The target is a zinc finger DksA/TraR C4-type domain-containing protein from Streptomyces pristinaespiralis.

Target sequence: MSLDAARSDSLPERLTAHEVGQRLQHERNSRLTQLEAIEQEGNDAPRELMIAQKTSIRRVLAEIDAAFVRLEAGGYGLCEECRRPIPVERLEILPYARCCVGCQRRTS

Starting nanobody binder, numbered sequentially along the chain: EVQLVESGGGLVQTGDSLRLSCAASGSTSGITVMAWFRQAPGKQRELVARVDFDGTTHYADFAKVRFTISRDTAKQTVYLQMSSLRPEDTAVYYCAVGSVGRAYWGQGTQVTVSS

Computed backbone of the complex, before any changes:
């Protein structure tokens, strides 16, 4: 599937698919750095705490990968629950957001 | 690189059940999410369901009651069990995976539900 054809249908005008991909990759790299730091400190922490920290980071990595899937599907930027556009300001801060604020509160 | 092979689509009648399968091969150790999307004629592709590496699932509203996503980690295969099918479920269903900051897609499998 072509990234260009899949990405343009739902993107806000001030965000391109390339810019979103770069922001997602940045978030991904940040989480990989966090995992590396935990592994370097792992001998001093209880095993259960280390597992919980790594699991939490891996969940964010899964959300980032899911956002890459949405970017290619042509649905990036649309709330998965209500299908309305996610505000661009939210996507600029949280590029892997899957829901608008209202729907995020309802799924908690 | 991840390769995806979908199967299980077809023509069925209203009320029938159908199980879609998608087998992942290649560099599968980095897969964090597996998902099903669908696209009906003239509509945008939409999420049906996804399952994360830890088994956490998420469903679109239309799928929450009638569809079940599951993953066989040993086979690196994701399934979509569809029950009580309706004509509005007619679409091409696509398997997708997220892995190492990339998305991979299957070729799609047609599901057609007649009255």
């Amino acid at each position: 599937m072509s990234l260009d054809a899949a990405r343009s249908d739902s993107l806000p005008e001030r965000l391109t698919a390339h810019e979103v991909g770069q922001r997602l990759q940045h978030e991904r790299n940040s989480r990989l750095t966090q995992l590396e730091a935990i592994e370097q400190e792992g001998n001093d922490a209880p095993r259960e705490l280390m597992i919980a920290q790594k699991t939490s980071i891996r969940r964010v990595l899964a959300e980032i990968d899911a956002a890459f899937v949405r970017l290619e599907a042509g649905g990036y930027g649309l709330c998965e629950e209500c299908r309305r556009p996610i505000p661009v300001e939210r996507l600029e801060i949280l590029p892997y957001a899957r829901c608008c604020v209202g729907c995020q509160r309802r799924t908690s | 690189e991840v390769q995806l092979v979908e199967s299980g689509g077809g023509l069925v009648q209203t009320g029938d059940s159908l199980r879609l399968s998608c087998a992942a091969s290649g560099s599968t150790s980095g897969i964090t999410v597996m998902a099903w999307f669908r696209q009906a004629p003239g509509k945008q592709r939409e999420l049906v369901a996804r399952v994360d590496f830890d088994g956490t699932t998420h469903y679109a509203d239309f799928a929450k009651v009638r569809f079940t996503i599951s993953r066989d980690t040993a086979k690196q295969t994701v399934y979509l069990q569809m029950s009580s099918l309706r004509p509005e479920d007619t679409a091409v269903y696509y398997c997708a995976v997220g892995s190492v900051g990339r998305a991979y897609w299957g070729q799609g499998t047609q599901v057609t539900v007649s009255s």

All structures and binding outcomes below are computed predictions, and none has been checked by experiment.

The first variant makes two substitutions in the binder, H58->Q in CDR2 and G98->Q in CDR3. H58 grazes the target's E80, E81 and R98, while G98 grazes its D65 and V69. The variant is predicted to bind worse than the starting design. It has no reliable placement on the target, and the loss cannot be assigned to either substitution.

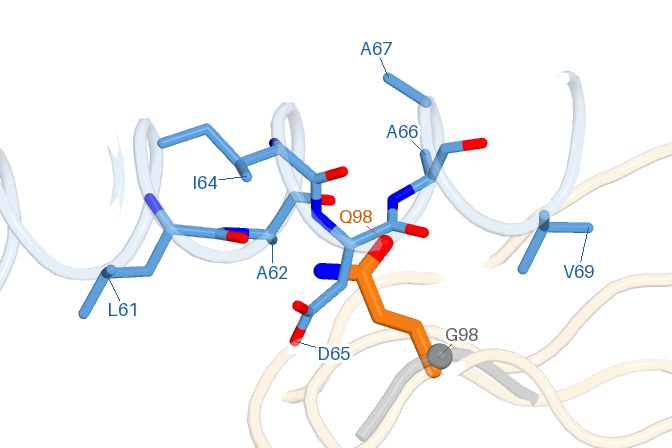
G98->Q laid onto the earlier pose near target D65, A66 and V69, with the old side chain gray, the new one orange and target residues blue. Only one of the repeated predictions is pictured each time, with dashes for its possible hydrogen bonds; the description keeps to bonds found in a majority of the models.

S99->Y replaces a CDR3 serine that only brushes the target's D65. The modelled interaction gets much weaker, and no dependable pose emerges. A large aromatic ring may be hard to accommodate in this part of the loop.

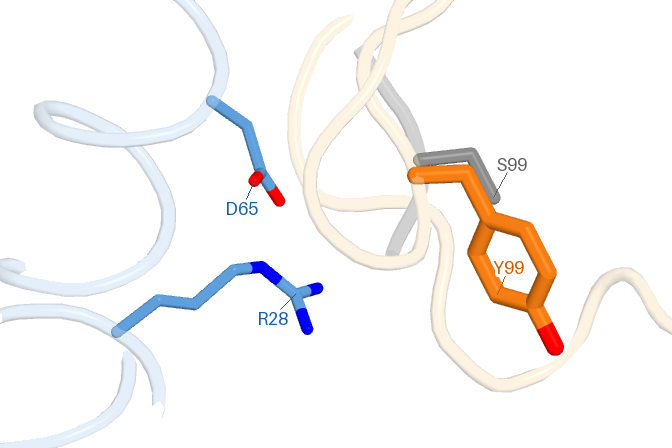
S99->Y, shown with target R28 and D65.

G98->S adds a small polar side chain where the glycine lies lightly against the target's D65 and V69. This variant is far less likely to bind, by the model, and its position is uncertain. Since even serine is costly, the site may need glycine's lack of bulk or its backbone freedom.

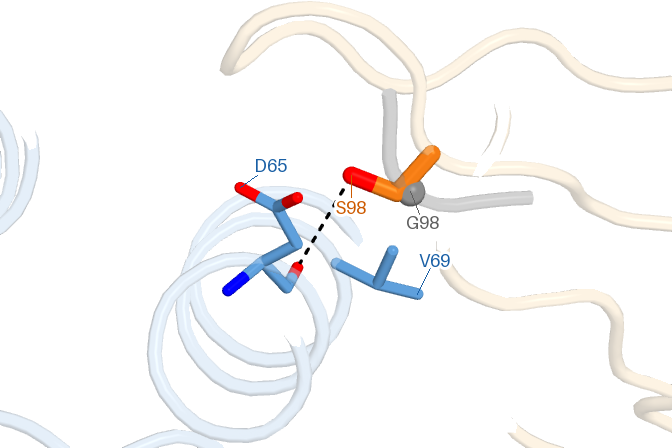
G98->S, shown with target D65 and V69.

V33->A and V100->G shrink two binder valines. V33, in CDR1, rests against the target's D65 and A66, and V100, in CDR3, against its R28. Predicted binding is worse. With no trustworthy pose and both side chains changed together, it is unclear which one matters.

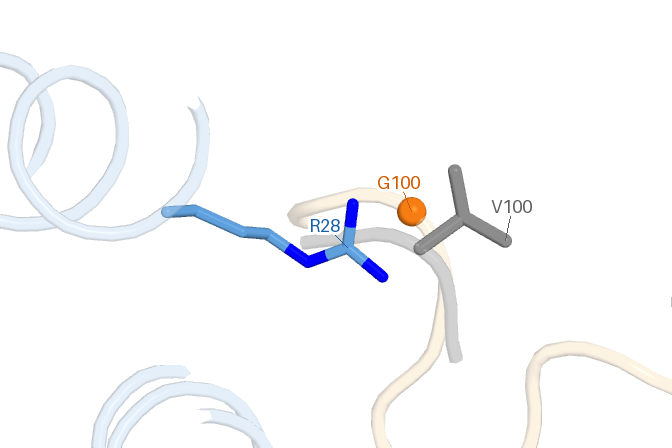
V100->G, shown with target R28.

S99->P puts proline in place of the serine at the edge of the target's D65. The model rates binding as much less likely and cannot settle on a pose. Proline restricts the backbone and removes its amide hydrogen, so this result and the tyrosine one may both reflect a loop that is easily disturbed.

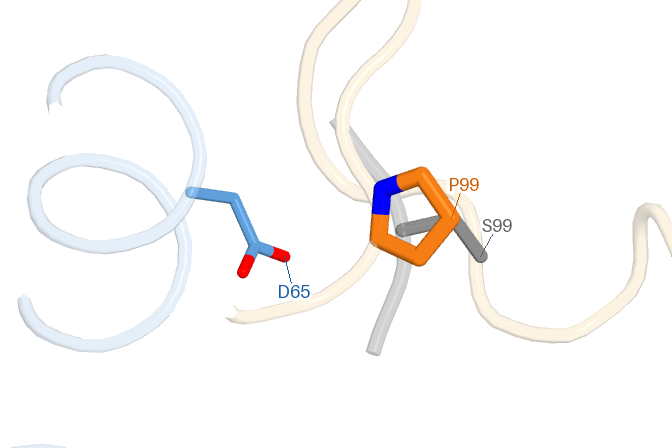
S99->P laid onto the earlier pose, with target D65.

The next variant combines T32->I with G98->L. T32, in CDR1, sits against the target's A62 and hydrogen-bonds to its D65, while G98 skims D65 and V69. The modelled interaction weakens, leaving no reliable pose. Isoleucine lacks threonine's hydroxyl and leucine adds bulk at position 98, so either could be responsible.

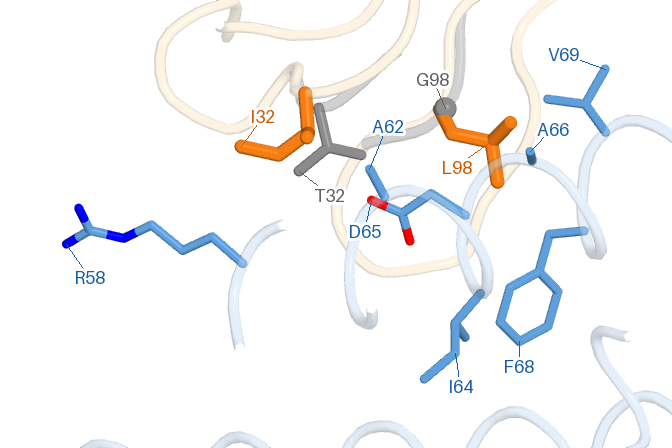
T32->I and G98->L laid onto the earlier pose, near target A62, D65 and V69.

V33->P changes the CDR1 valine that contacts the target's D65 and A66. The variant is predicted to bind far worse, and its placement is unresolved. Proline is close to valine in size, which suggests that the cost lies in its constraint on the backbone.

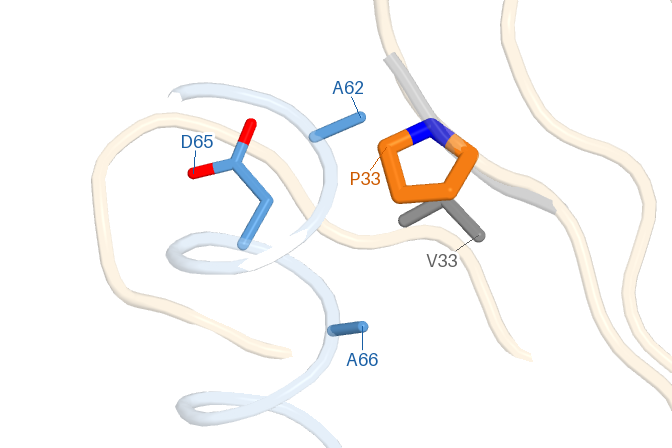
V33->P laid onto the earlier pose, with target A62, D65 and A66.

H58->W and G98->I enlarge two lightly engaged binder residues, the first near the target's E80, E81 and R98 and the second near its D65 and V69. Predicted binding falls sharply, with no credible pose. This fits the earlier losses on replacing G98, although tryptophan may also contribute.

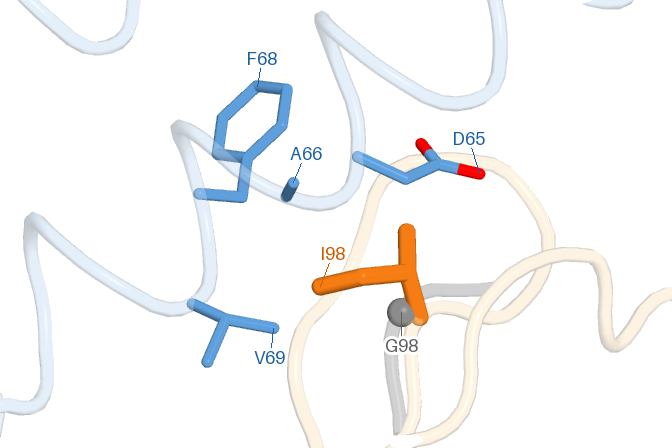
G98->I laid onto the earlier pose, with target D65, A66, F68 and V69.

V97->I and G101->F both alter CDR3. V97 just reaches the target's V69, and the backbone of G101 hydrogen-bonds to its D65. The modelled interaction becomes much weaker, and the binder is not placed with any certainty. Phenylalanine could disturb the loop shape behind that hydrogen bond, but its effect is not separated from that of isoleucine.

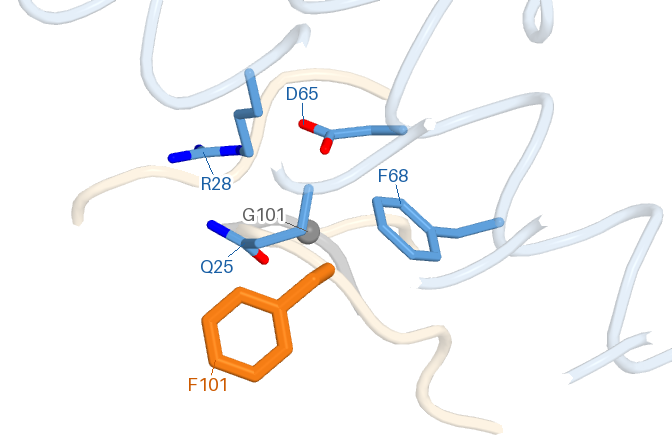
G101->F, shown with target Q25, R28, D65 and F68.

V33->F is paired with H58->Y. V33 lies against the target's D65 and A66, and H58 has only marginal contact with its E80, E81 and R98. The variant is predicted to bind better and becomes the best design so far. F33 keeps the valine's contacts and extends to the target's V69, while Y58 hydrogen-bonds to its E63 and lies along its R98. Elsewhere, the binder's F53 loses contact with target A62, and its A103 and W105 no longer press against target E72. Added nonpolar contact and the tyrosine hydroxyl are both plausible sources of the gain.

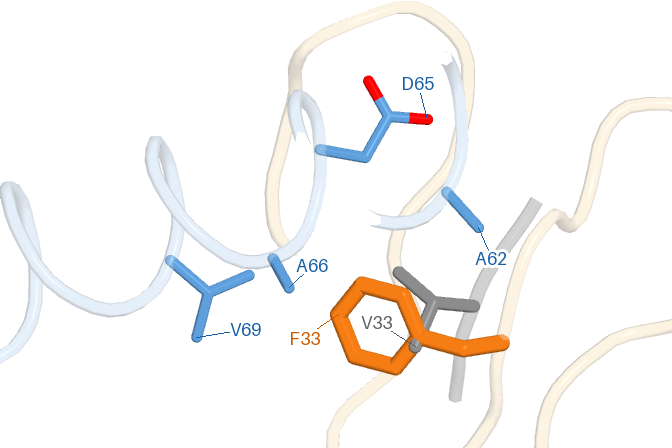
V33->F, shown with target A62, D65, A66 and V69.

On this new background, A103->G removes a CDR3 methyl group that rests on the target's V69. The modelled interaction gets stronger, and the substitution is carried forward. G103 only grazes the target's V69 and E72, but the binder's T32 now sits closely against D65. Glycine may let the loop, and the binder with it, settle better against the target helix.

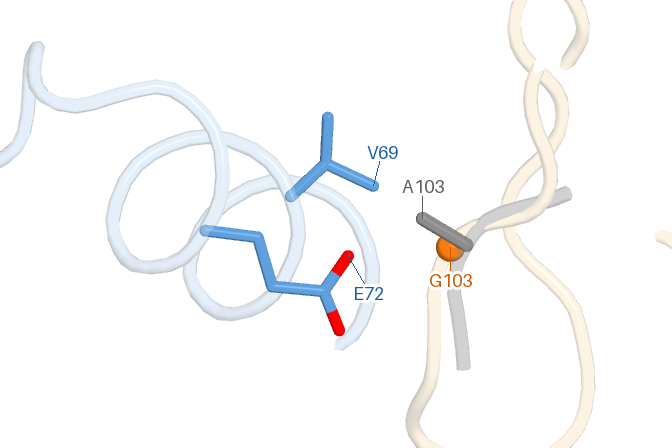
A103->G, shown with target V69 and E72.

F33->G strips away the ring that covers the target's D65, A66 and V69. Predicted binding is about the same, so F33 stays. G33 has no consistent contact, but other binder residues gain some: E46 with target R83, F53 with target A62, and the V100 backbone through a hydrogen bond to target D65. These may compensate, and the ring appears dispensable on this background.

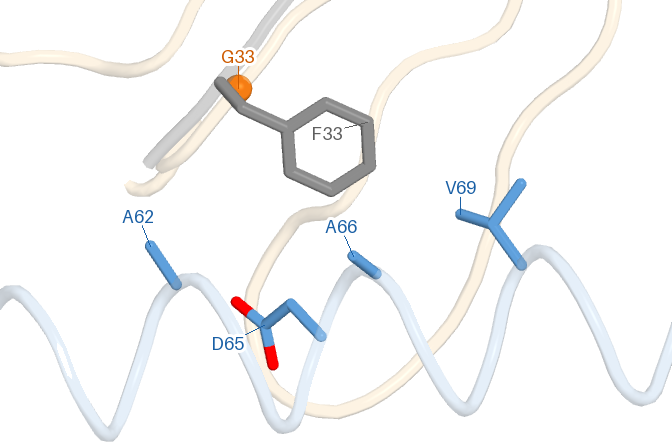
F33->G, shown with target A62, D65, A66 and V69.

Y58->P replaces the tyrosine that hydrogen-bonds to the target's E63 and lies against its R98. By the model, this variant is much less likely to bind than the best design so far. P58 merely brushes the target's E80 and R98, though the binder's R45 gains contact with target A73. Proline offers no side-chain hydrogen bond and may also distort the strand at the end of CDR2.

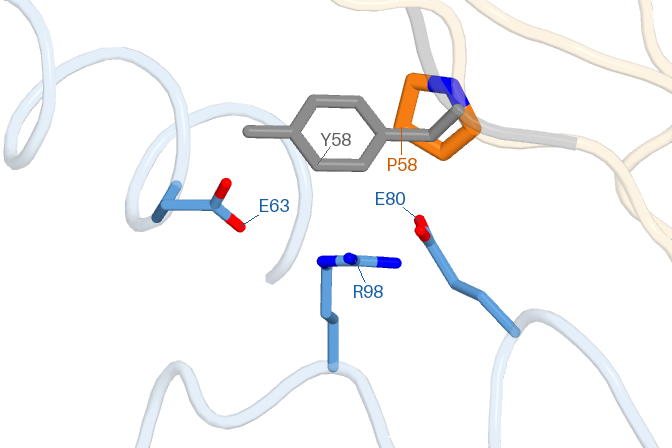
Y58->P, shown with target E63, E80 and R98.

Y58->H restores the starting residue in place of the tyrosine contacting the target's E63 and R98. The modelled interaction is essentially unchanged, and Y58 is retained. H58 lies against the target's R98 and hydrogen-bonds to it. The bond to E63 therefore seems optional, with either polar ring able to serve beside the arginine.

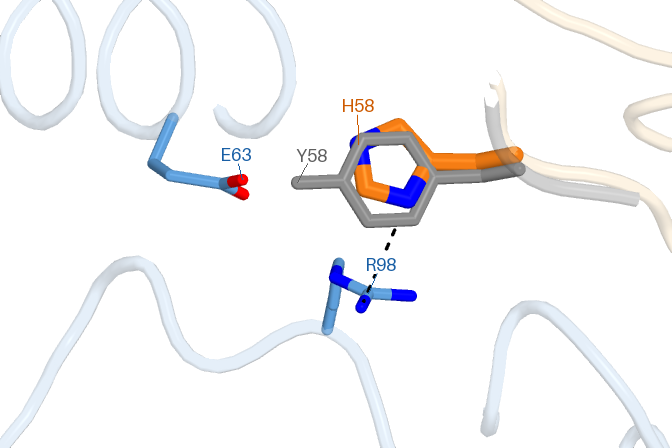
Y58->H, shown with target E63 and R98.

F53->S removes a CDR2 ring that lies across the target's T55, R58 and R59. The variant is predicted to bind worse. S53 makes no lasting contact, probably because it is too short to reach the arginines, whose long side chains offer a good surface for an aromatic ring.

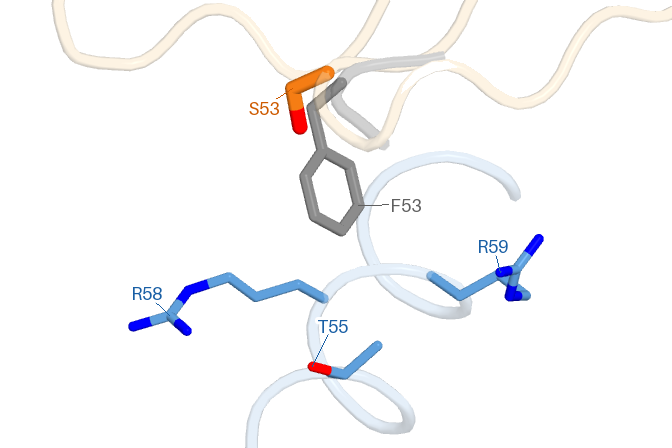
F53->S, shown with target T55, R58 and R59.

V100->G, now made alone, removes the side chain that leans on the target's R28. Binding is more likely, by the model, and this becomes the best design so far. G100 only skims the target's R28 and D65, but new backbone hydrogen bonds form from binder S99 to target D65 and from binder G103 to target E72. A more flexible CDR3 probably presents its backbone better to these carboxylates. The earlier loss with V100->G may thus have come from the accompanying V33->A or from the different background.

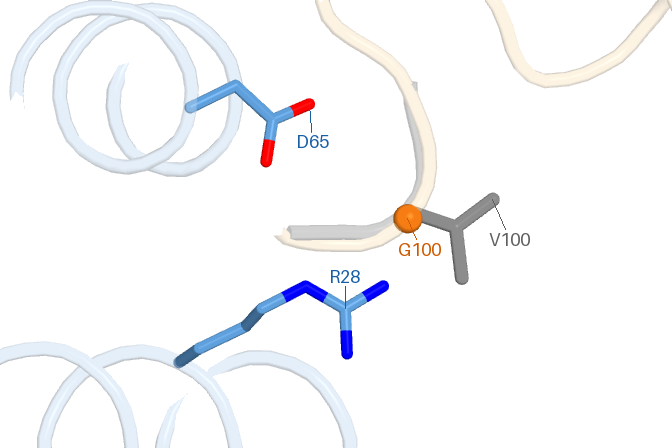
V100->G, shown with target R28 and D65.

R102->I changes a CDR3 arginine in light contact with the target's D65, F68, V69 and E72. The modelled interaction gets weaker. I102 has no steady partner, and the backbone hydrogen bonds from binder S99 and G103 disappear, although binder R50 gains contact with target A66. Arginine's positive charge may suit this acidic patch, or the branched isoleucine may reshape the loop.

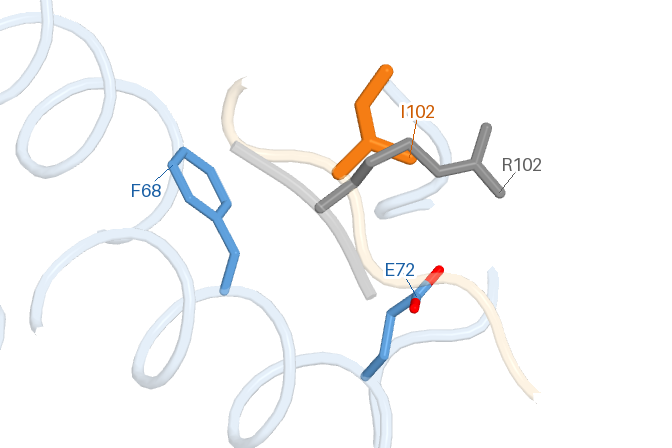
R102->I, shown with target F68 and E72.

G98->S is tried again, now on the best design so far, where the glycine just brushes the target's D65. It is predicted to bind far worse. S98 hydrogen-bonds to D65, but the binder's S99 and G101 lose their backbone bonds to that residue, and G103 loses its bond to target E72. The serine seems to displace the loop backbone, consistent with the poorer outcome of every variant that replaces G98.

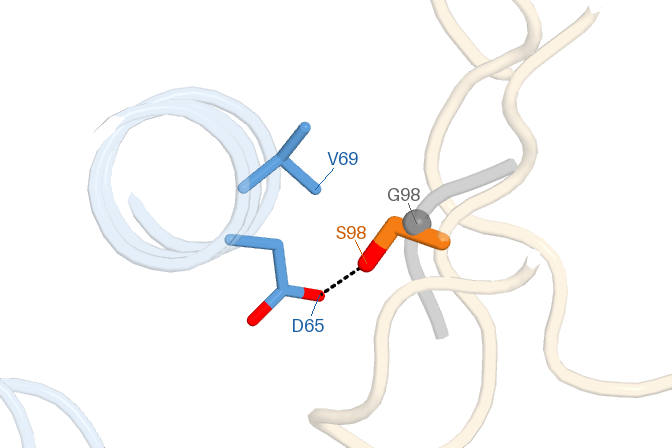
G98->S, shown with target D65 and V69.

The best design overall carries V33->F, H58->Y, V100->G and A103->G. It is predicted to bind far better than the starting design, and its interface is modelled with confidence.

Final sequence: EVQLVESGGGLVQTGDSLRLSCAASGSTSGITFMAWFRQAPGKQRELVARVDFDGTTYYADFAKVRFTISRDTAKQTVYLQMSSLRPEDTAVYYCAVGSGGRGYWGQGTQVTVSS

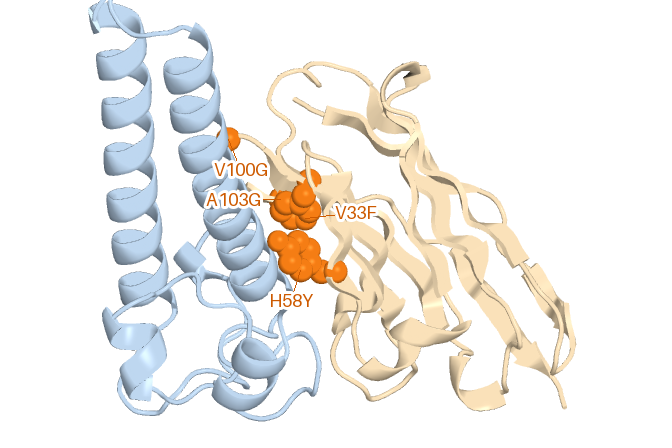
The whole final complex, with the target pale blue, the binder pale orange and the side chains that differ from the start as orange spheres.

The predictions favor a binder that lays a glycine-rich CDR3 along the target helix bearing D65 and E72. Target D65 takes hydrogen bonds from binder T32 and from the backbones of S99 and G101, while target E72 takes one from the backbone of G103. Glycine is preferred at binder positions 98, 100 and 103, with serine at 99 and arginine at 102. The target's A66 and V69 offer nonpolar surface, covered by the binder's F33 and, at V69, by F37 and W105, although glycine at position 33 does about as well.

In CDR2, the model favors an aromatic ring at position 53 against the target's R58 and R59, and tyrosine or histidine at 58 beside its R98. Salt bridges from binder R50, D54, D61 and K64 to target E63, R59, R106 and E81, respectively, also support the predicted interface, but no variant tests them. The changes to avoid, by these predictions, are any side chain at binder position 98, proline at 33, 58 or 99, tyrosine at 99, and trading F53 for serine or R102 for isoleucine.